# Supplementary Note: Side-Chain Changes in a Two-Helix Minibinder Against a Nocardia DUF3558 Domain

The target is a DUF3558 domain-containing protein from Nocardia. Its binding site poses a mixed chemical problem: greasy and aromatic side chains lie close to acidic and basic ones, beside strands whose backbone can also hydrogen-bond. A binder has to cover the first without leaving the second unpaired. The structures and binding outcomes described here all come from a structure prediction model; none was measured.

Target sequence: MTRRSKSWTVGILALGAVLVAGGCGPSKDEPGKTSDPSTAQTSLSPEVPAGFDPCKDIPQAVLDSEKLRQKITDDSNASGGIKWRGCLWVQPDGYAGSIRTTNITVDMVRDKKFADTREFTINGRRAISTRQSDDHAESECTLDVEMQGGSLEFGLTNPASNKMTGHLDTCDLARSLAEKVVPSIPATA

Starting binder sequence: MPKFSKKELKKILKQLKEQAYAILLLIYSQSKFGNPENFPEQLSRKISDFIKKYIEDSLEEFEKSKK

A model of the two together, with the target as the first chain:
Amino acid sequence: MTRRSKSWTVGILALGAVLVAGGCGPSKDEPGKTSDPSTAQTSLSPEVPAGFDPCKDIPQAVLDSEKLRQKITDDSNASGGIKWRGCLWVQPDGYAGSIRTTNITVDMVRDKKFADTREFTINGRRAISTRQSDDHAESECTLDVEMQGGSLEFGLTNPASNKMTGHLDTCDLARSLAEKVVPSIPATA
Amino acid sequence: MPKFSKKELKKILKQLKEQAYAILLLIYSQSKFGNPENFPEQLSRKISDFIKKYIEDSLEEFEKSKK
Repeated sequence: MTRRSKSWTVGILALGAVLVAGGCGPSKDEPGKTSDPSTAQTSLSPEVPAGFDPCKDIPQAVLDSEKLRQKITDDSNASGGIKWRGCLWVQPDGYAGSIRTTNITVDMVRDKKFADTREFTINGRRAISTRQSDDHAESECTLDVEMQGGSLEFGLTNPASNKMTGHLDTCDLARSLAEKVVPSIPATA
Repeated sequence: MPKFSKKELKKILKQLKEQAYAILLLIYSQSKFGNPENFPEQLSRKISDFIKKYIEDSLEEFEKSKK
């Protein structure tokens, strides 16, 4: 498989993102073929979802219940306008967890066909968990929860050597954390 | 400046190693969606921020435990 097939996929997304075209401008017409089980076609939002700041808006009681400490800023950019904005915590002797908004959508994650993909609902929002680290898949889980214009992404790392959580499934940990955090997202975000 | 015992230093070093691993795996997952921008600066800043925060919190905890 050459990079040219990736270019064709990007070209399709670019066509869907043509803002001046009537079919792309309202955007609901092209992505609105919802009765068709076809591949999701989403344009990448220029910014991460608004209305919820993972670094400030997670209730302290939730962070305390997960023993999450040592918050640092965890912002990233990648080629193609992809962005992450949020924070990273550590549970002493346990997992490390990033919680960030991203303009990556649940549909984009699904289309990557990562290992151990599972789809479900959290607090009325579509959610997807995946293992995105080929060599370290058992120690990692990425869970994305749908927001307007992207997702809230939970990136957990939990090697088996972690004294408190190493015996637990990393995607189970990610889902448990997300179920506590996601109710804090305003309904309009 | 408080002096850390050998046991405390080993605990700090273990935690730093585990967090550096987590940051590297997070960046690896990000690379599946696009080439990271400013990878050396992102990596070094996040590791440095964690070291600073962890040491600050460890010193604060140590001072409280002397009471």

The binder is a 67-residue minibinder in which a loop joins two helices. In the starting model, helix 1 places binder Phe33 against target Ile104, Val109, Lys112 and Phe114. The loop pairs backbone to backbone with target Asn77 and Ser79, and helix 2 sets binder Lys46 against target Asp74. Each mutant below is compared with the current lead, at first this starting design. Changes always refer to the binder.

## K32S and D57E

The predicted binding outcome for K32S with D57E, with the current lead as the point of comparison, is a wash, so the lead stays as it was. On helix 1, Lys32 forms a salt bridge with target Asp134 and a backbone hydrogen bond to target Lys112. Ser32 loses both but hydrogen-bonds to target Gln132. On helix 2, Glu57 keeps the hydrogen bond to target Gln70 and adds a salt bridge with target Arg69. Perhaps the charge pair gained offsets the one lost.

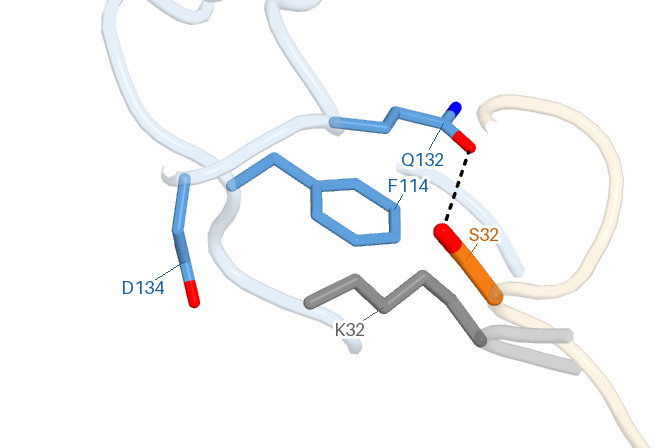
K32S in close-up, with the old side chain gray, the new one orange and target residues Phe114, Gln132 and Asp134 blue. Each close-up shows one of several predicted models, with close polar atoms joined by dashes; only those that persist from model to model count as bonds in the text.

## A22N and I23V

On this prediction, A22N with I23V would make binding stronger, and both changes are carried forward. On helix 1, Ala22 only packs on target Thr157. The side chain of Asn22 hydrogen-bonds to the backbone of target Gly94 and to target Asn162, while its own backbone bonds to target Thr157. Val23 still packs on target Leu88. The pose also shifts, so the gain cannot be assigned to one change, though a polar side chain plausibly suits the polar groups around position 22.

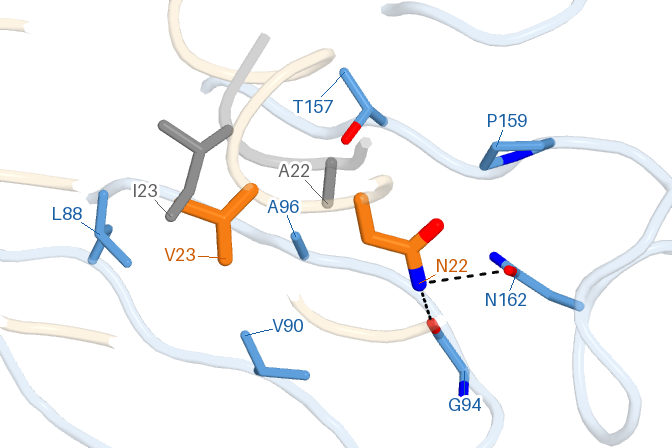
A22N and I23V, with the old binder laid onto the new pose, near target residues Leu88, Gly94, Thr157 and Asn162.

## Y21W, G34E and P36I

The Y21W, G34E, P36I form of the binder is predicted to grip the target more tightly, and it becomes the current lead. In the loop, Gly34 has little to offer target Ala78 and Ile82; Glu34 packs on both and forms a salt bridge with target Lys112. Pro36 makes only slight contact, whereas Ile36 packs on target Ser76 and Trp84. Trp21, on helix 1, has only a faint contact with target Pro159. The new loop contacts probably help, by pairing opposite charges and covering an aromatic ring, but the three changes are not separated.

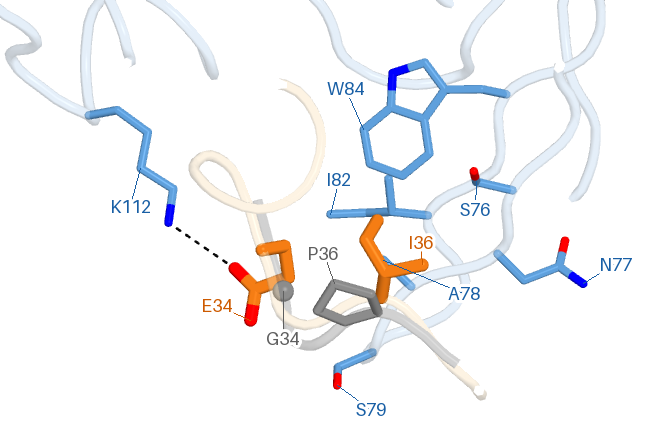
G34E and P36I beside target residues Ser76, Ala78, Ile82, Trp84 and Lys112.

## N35G, I36M and K46I

Carrying N35G, I36M and K46I, the binder is predicted to be impaired in binding relative to the current lead, which is kept. Gly35 preserves the backbone pairing with target Ser79, and Met36 still packs on target Ser76 and Trp84. The larger difference is on helix 2: Lys46 has a salt bridge with target Asp74 and hydrogen bonds to target Ser76 and the backbone of target Asp75, while Ile46 packs on target Ile72 and Leu88 instead. Losing the positive charge beside an acidic residue is the likeliest cost.

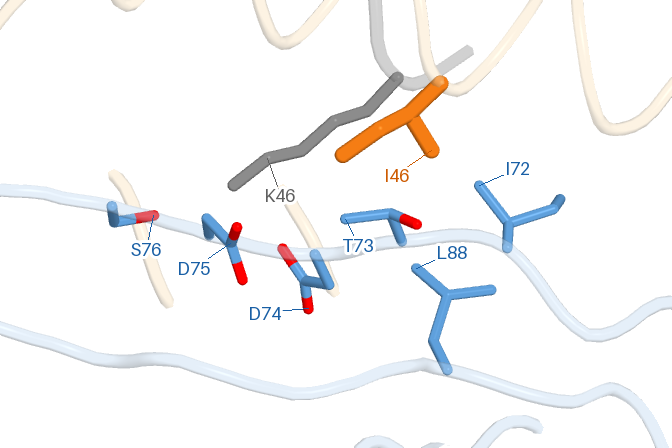
K46I near target residues Ile72, Asp74, Asp75, Ser76 and Leu88.

## Q19K and V23T

The Q19K, V23T variant is likely to bind the target far less avidly than the current lead, which remains in place. Both positions are on helix 1. Gln19 packs on target Val90 and hydrogen-bonds to the backbone of target Gln91; Val23 packs on target Leu88. The model does not settle on a trustworthy placement for this mutant, so there are no new contacts from which to explain the drop.

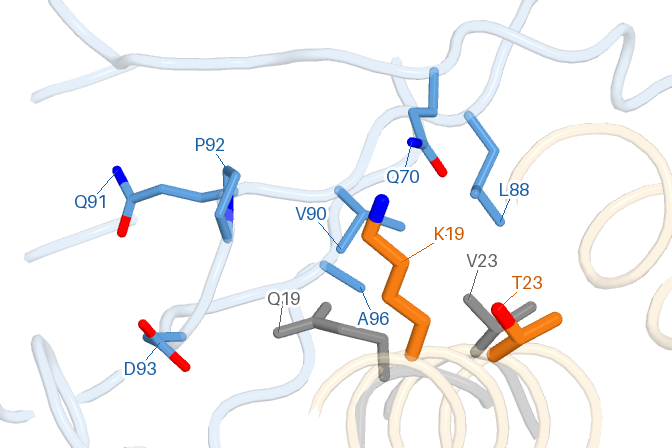
Q19K and V23T in the region of target residues Leu88, Val90, Gln91 and Asp93.

## Y28F and K53Y

The predicted binding outcome for Y28F with K53Y, measured against the current lead, is a loss, and neither change is kept. Tyr28, on helix 1, makes only a marginal contact with target Asp135, and Phe28 makes no lasting one. On helix 2, Lys53 packs on target Gln70 and Ile72, but Tyr53 reaches only Ile72, and neighboring binder Phe50 loses its packing on Gln70. Weaker cover over Gln70 may contribute, though these contacts are too modest to explain the result firmly.

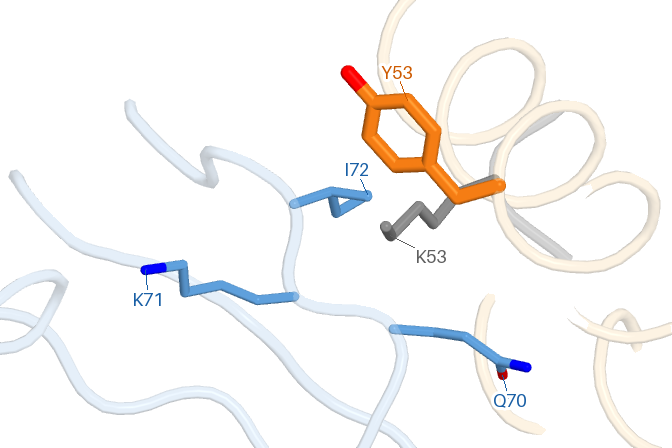
K53Y near target residues Gln70, Lys71 and Ile72.

## Q30Y and F33T

On this prediction, Q30Y with F33T would make binding much weaker, so the lead does not change. Both sit on helix 1. Phe33 packs on target Ile82, Ile104, Met108, Val109, Lys112 and Phe114; Thr33 manages slight contact with target Ser133. Tyr30 keeps packing on target Asp74 and Arg100 but gives up the hydrogen bonds Gln30 makes to target Asp74 and Ser98. The pose shifts too. A small, partly polar side chain probably cannot fill the space of a phenyl ring.

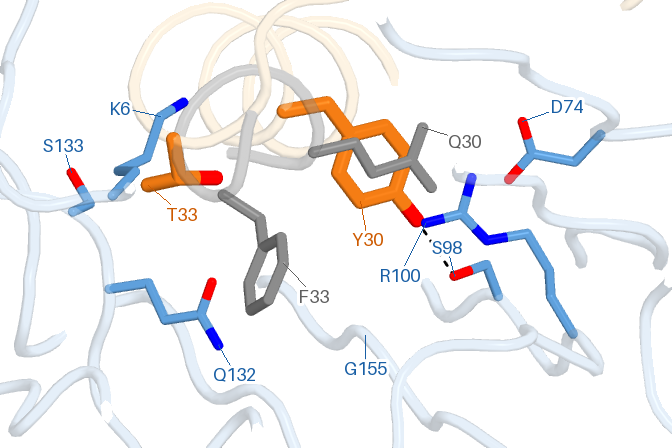
Q30Y and F33T near target residues Asp74, Ser98, Arg100, Gln132 and Ser133.

## F33L, K46L and D49E

The F33L, K46L, D49E form of the binder is predicted to grip the target far less tightly, and the current lead stands. Leu33 packs on target Gln132 rather than on the greasy cluster that Phe33 covers. Leu46 packs on target Leu88 but loses the salt bridge with target Asp74. Glu49, on helix 2, packs on target Ile72 just as Asp49 does. The likely cost lies in the lost aromatic ring, the lost charge, or both; this mutant cannot say which.

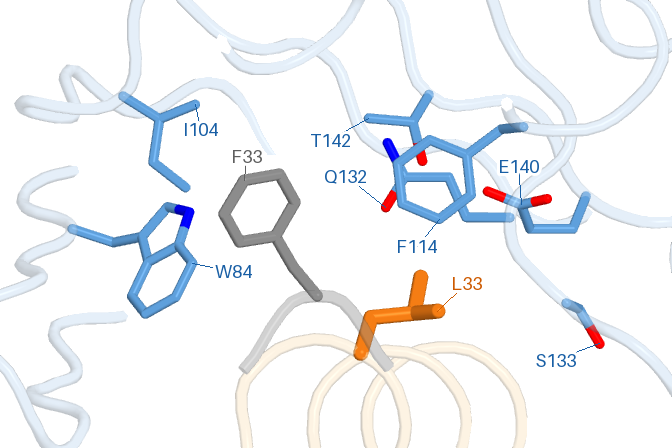
F33L near target residues Trp84, Ile104, Phe114 and Gln132.

## L26Y and N35Y

Carrying L26Y and N35Y, the binder is, in relation to the current lead, predicted to be impaired in binding; the lead is retained. On helix 1, Leu26 packs on a nonpolar pocket that includes target Leu88, Ala96, Gly97 and Leu156. Tyr26 keeps Leu88 but loses the other three, gaining hydrogen bonds to target Asp74 and Ser98. Tyr35 keeps the loop's backbone pairing with target Ser79. Tyrosine is probably too bulky and polar for the pocket that leucine fills.

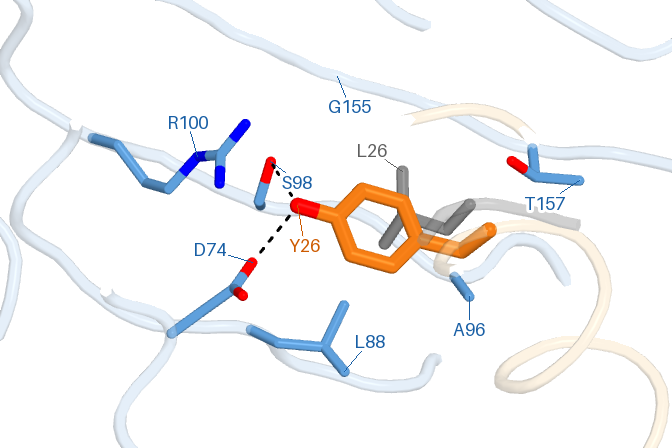
L26Y near target residues Asp74, Leu88, Ala96, Ser98 and Leu156's neighbor Gly155.

## N22K and S29N

The N22K, S29N variant is likely to bind the target about as well as the current lead, and the lead is left unchanged. On helix 1, Lys22 loses the bonds to target Thr157 and Asn162, but its side chain hydrogen-bonds to the backbone of target Gln91 and Gly94. Asn29 adds hydrogen bonds to target Ser133 and Thr157, where Ser29 has only slight contacts. Lysine, like asparagine, can satisfy exposed polar groups, which may be why little changes.

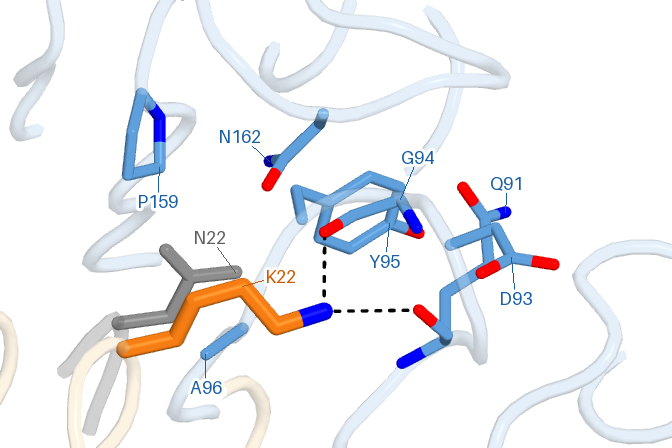
N22K near target residues Gln91, Gly94, Ala96, Pro159 and Asn162.

## E8N, F33R and Y54R

The predicted binding outcome for E8N, F33R and Y54R, set against the current lead, is a large loss, and none is adopted. Position 8, on helix 1, has no steady target contact before or after. On helix 2, Arg54 still packs on target Gln70 and adds a hydrogen bond. Arg33 abandons the greasy cluster for a salt bridge with target Glu153 and lies close to target Arg100. A charged side chain is probably a poor substitute for an aromatic one here, and the nearby like charge may add to the cost.

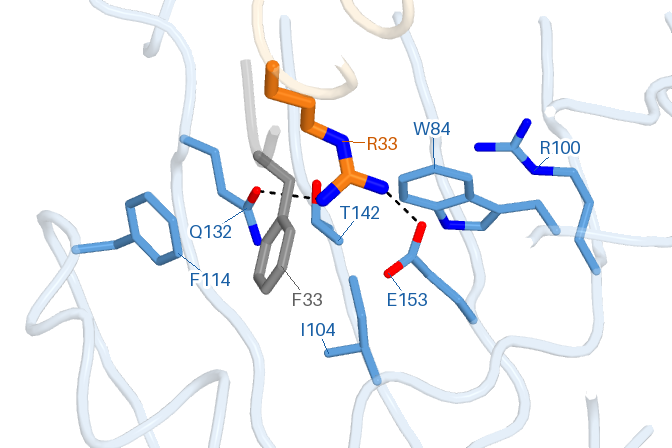
F33R near target residues Arg100, Ile104, Phe114, Gln132 and Glu153.

## L26G, Q30A and E34T

On this prediction, L26G, Q30A and E34T together would make binding much weaker, so the lead persists. Gly26 retains only a trace of contact with target Thr157. Ala30 loses the hydrogen bonds to target Asp74 and Ser98. Thr34 still packs on target Ala78 and Ile82, but without the salt bridge to target Lys112. All three losses may matter; the plainest is that glycine has no side chain to fill the pocket at position 26.

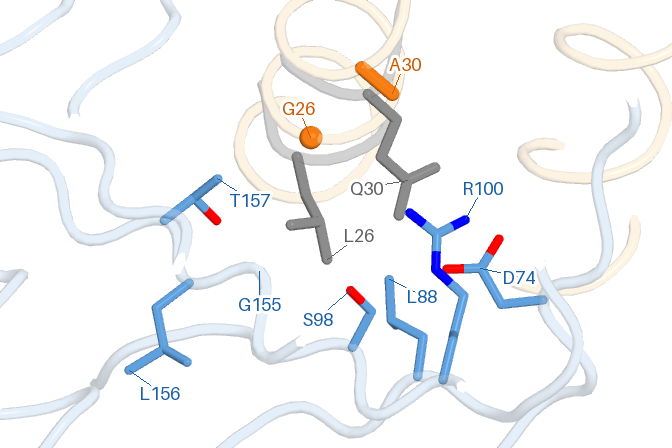
L26G and Q30A near target residues Asp74, Leu88, Ser98, Arg100 and Leu156.

## N22I, F33M and E34D

The N22I, F33M, E34D form of the binder is predicted to grip the target less tightly, and the current lead holds. Ile22 packs on target Ala96 but makes none of the hydrogen bonds of Asn22. Met33 has only slight contact with target Trp8 and Gln132. Asp34 keeps the negative charge yet loses the salt bridge with target Lys112, perhaps because its side chain is shorter. The three effects cannot be told apart.

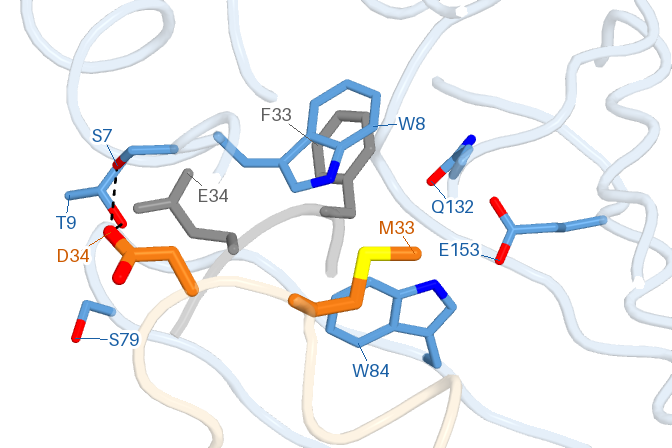
F33M and E34D near target residues Trp8, Ser79, Trp84 and Gln132.

## V23A and K53L

Carrying V23A and K53L, the binder is predicted to be severely impaired in binding compared with the current lead, which is not replaced. Val23 packs on target Leu88 from helix 1, and Lys53 on target Gln70 and Ile72 from helix 2. The model offers no dependable arrangement for the mutant, so its contacts cannot explain the result.

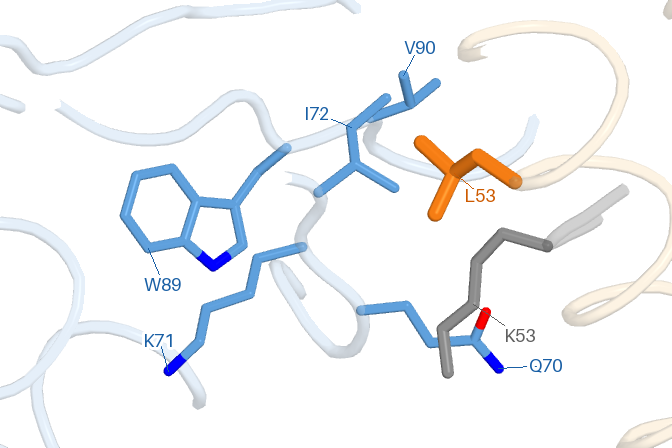
K53L near target residues Gln70, Lys71, Ile72 and Val90.

## N22L and F33L

The N22L, F33L variant is likely to bind the target less avidly than the current lead, and the lead is maintained. Leu22 packs on target Tyr95, Ala96, Thr157 and Pro159, but the hydrogen bonds of Asn22 are gone. Leu33 packs on target Trp8 and Trp84 instead of the cluster around target Ile104 and Phe114. Added greasy contact at position 22 apparently does not make up for what the pair loses.

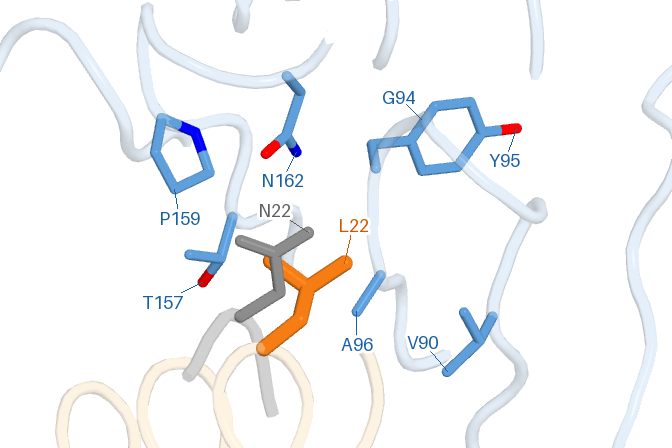
N22L near target residues Gly94, Tyr95, Ala96, Thr157 and Asn162.

## I36T and F50Q

The predicted binding outcome for I36T with F50Q, judged against the current lead, is a loss, and both are set aside. In the loop, Thr36 only grazes target Ser76, where Ile36 packs on it and on target Trp84. On helix 2, Phe50 packs on target Gln70 and Val90, and Gln50 makes only faint contacts. Both changes replace a greasy side chain with a more polar one, which probably weakens packing at each place.

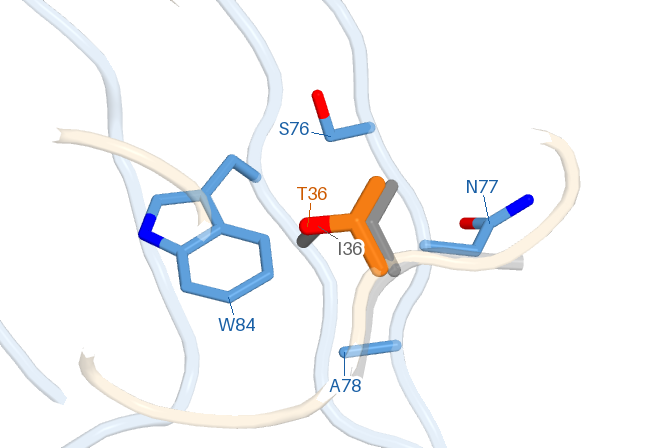
I36T near target residues Ser76, Asn77, Ala78 and Trp84.

## L25T and F33Y

On this prediction, L25T with F33Y would make binding weaker, so the lead is untouched. On helix 1, Leu25 packs on target His136 and Thr157, while Thr25 has only slight contact with Thr157. Tyr33 stays on target Ile104, Lys112 and Phe114 but loses Ile82, Met108 and Val109. Even with the ring retained, the added hydroxyl may fit this greasy site poorly, though L25T could account for some of the loss.

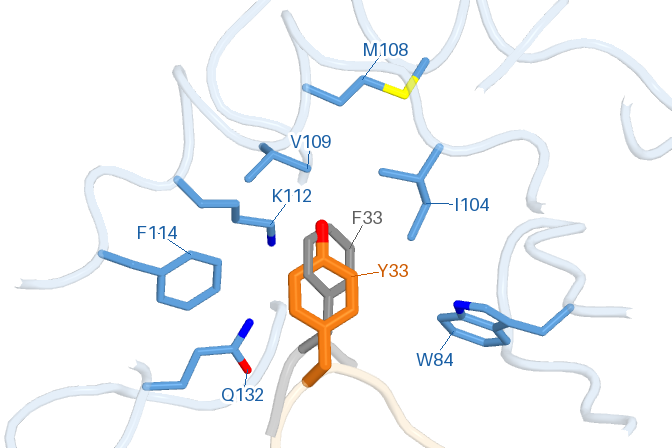
F33Y near target residues Trp84, Ile104, Met108, Val109, Lys112 and Phe114.

## F33R and I36K

The F33R, I36K form of the binder is predicted to grip the target far less tightly, and it is not carried forward. Arg33 again pairs with target Glu153, close to target Arg100 and away from the greasy cluster. Lys36 has no steady contact, so the packing of Ile36 on target Ser76 and Trp84 disappears. Two nonpolar side chains give way to charged ones, the probable source of the loss.

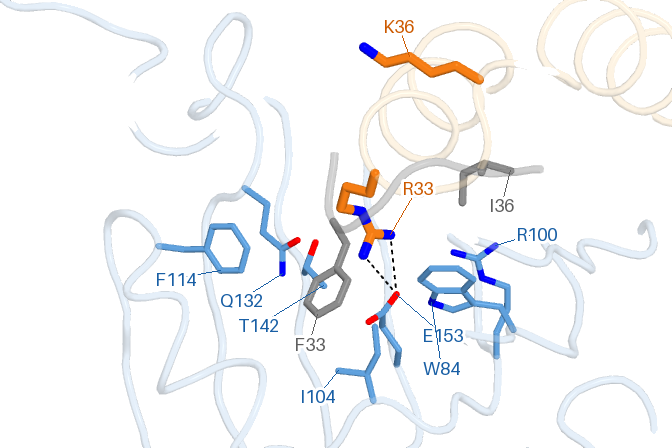
F33R and I36K near target residues Trp84, Arg100, Ile104, Phe114 and Glu153.

## The overall best design

The best design is the one carrying Y21W, A22N, I23V, G34E and P36I. It is predicted to bind far better than the starting design, and the model is confident of its interface.

Final binder sequence: MPKFSKKELKKILKQLKEQAWNVLLLIYSQSKFENIENFPEQLSRKISDFIKKYIEDSLEEFEKSKK

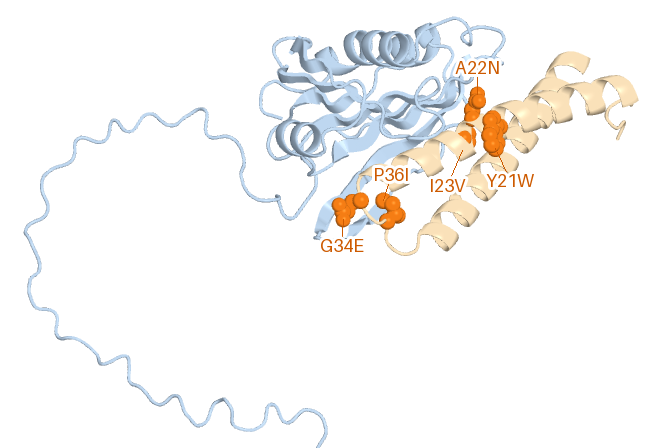
The whole final complex, with the target pale blue, the binder pale orange and the side chains that differ from the start shown as orange spheres.

## What this target wants from a binder

The predictions favor a phenylalanine at position 33, set against target Ile82, Ile104, Val109 and Phe114. Threonine, leucine, methionine, tyrosine and arginine all accompany losses there, though always alongside other changes. Leucine at 26 suits its nonpolar pocket better than tyrosine or glycine appears to, with the same caution.

Position 22 favors a side chain that can hydrogen-bond near target Gly94: asparagine serves, lysine seems tolerated, and isoleucine and leucine appear only in weaker mutants. In the loop, glutamate at 34 can pair with target Lys112, and a greasy side chain at 36 can cover target Trp84. On helix 2, lysine at 46 answers target Asp74, and phenylalanine at 50 packs on target Gln70 and Val90. Position 32 looks more forgiving, since serine there, together with D57E, costs nothing overall.

What to avoid, on these predictions, is charge at 33 or 36, a greasy replacement for Lys46, and shrinking Leu26. Changes at Val23 also deserve care: threonine and alanine both coincide with the loss of a dependable pose, for reasons the contacts do not reveal. Because every mutant combines changes, these remain preferences to test one at a time.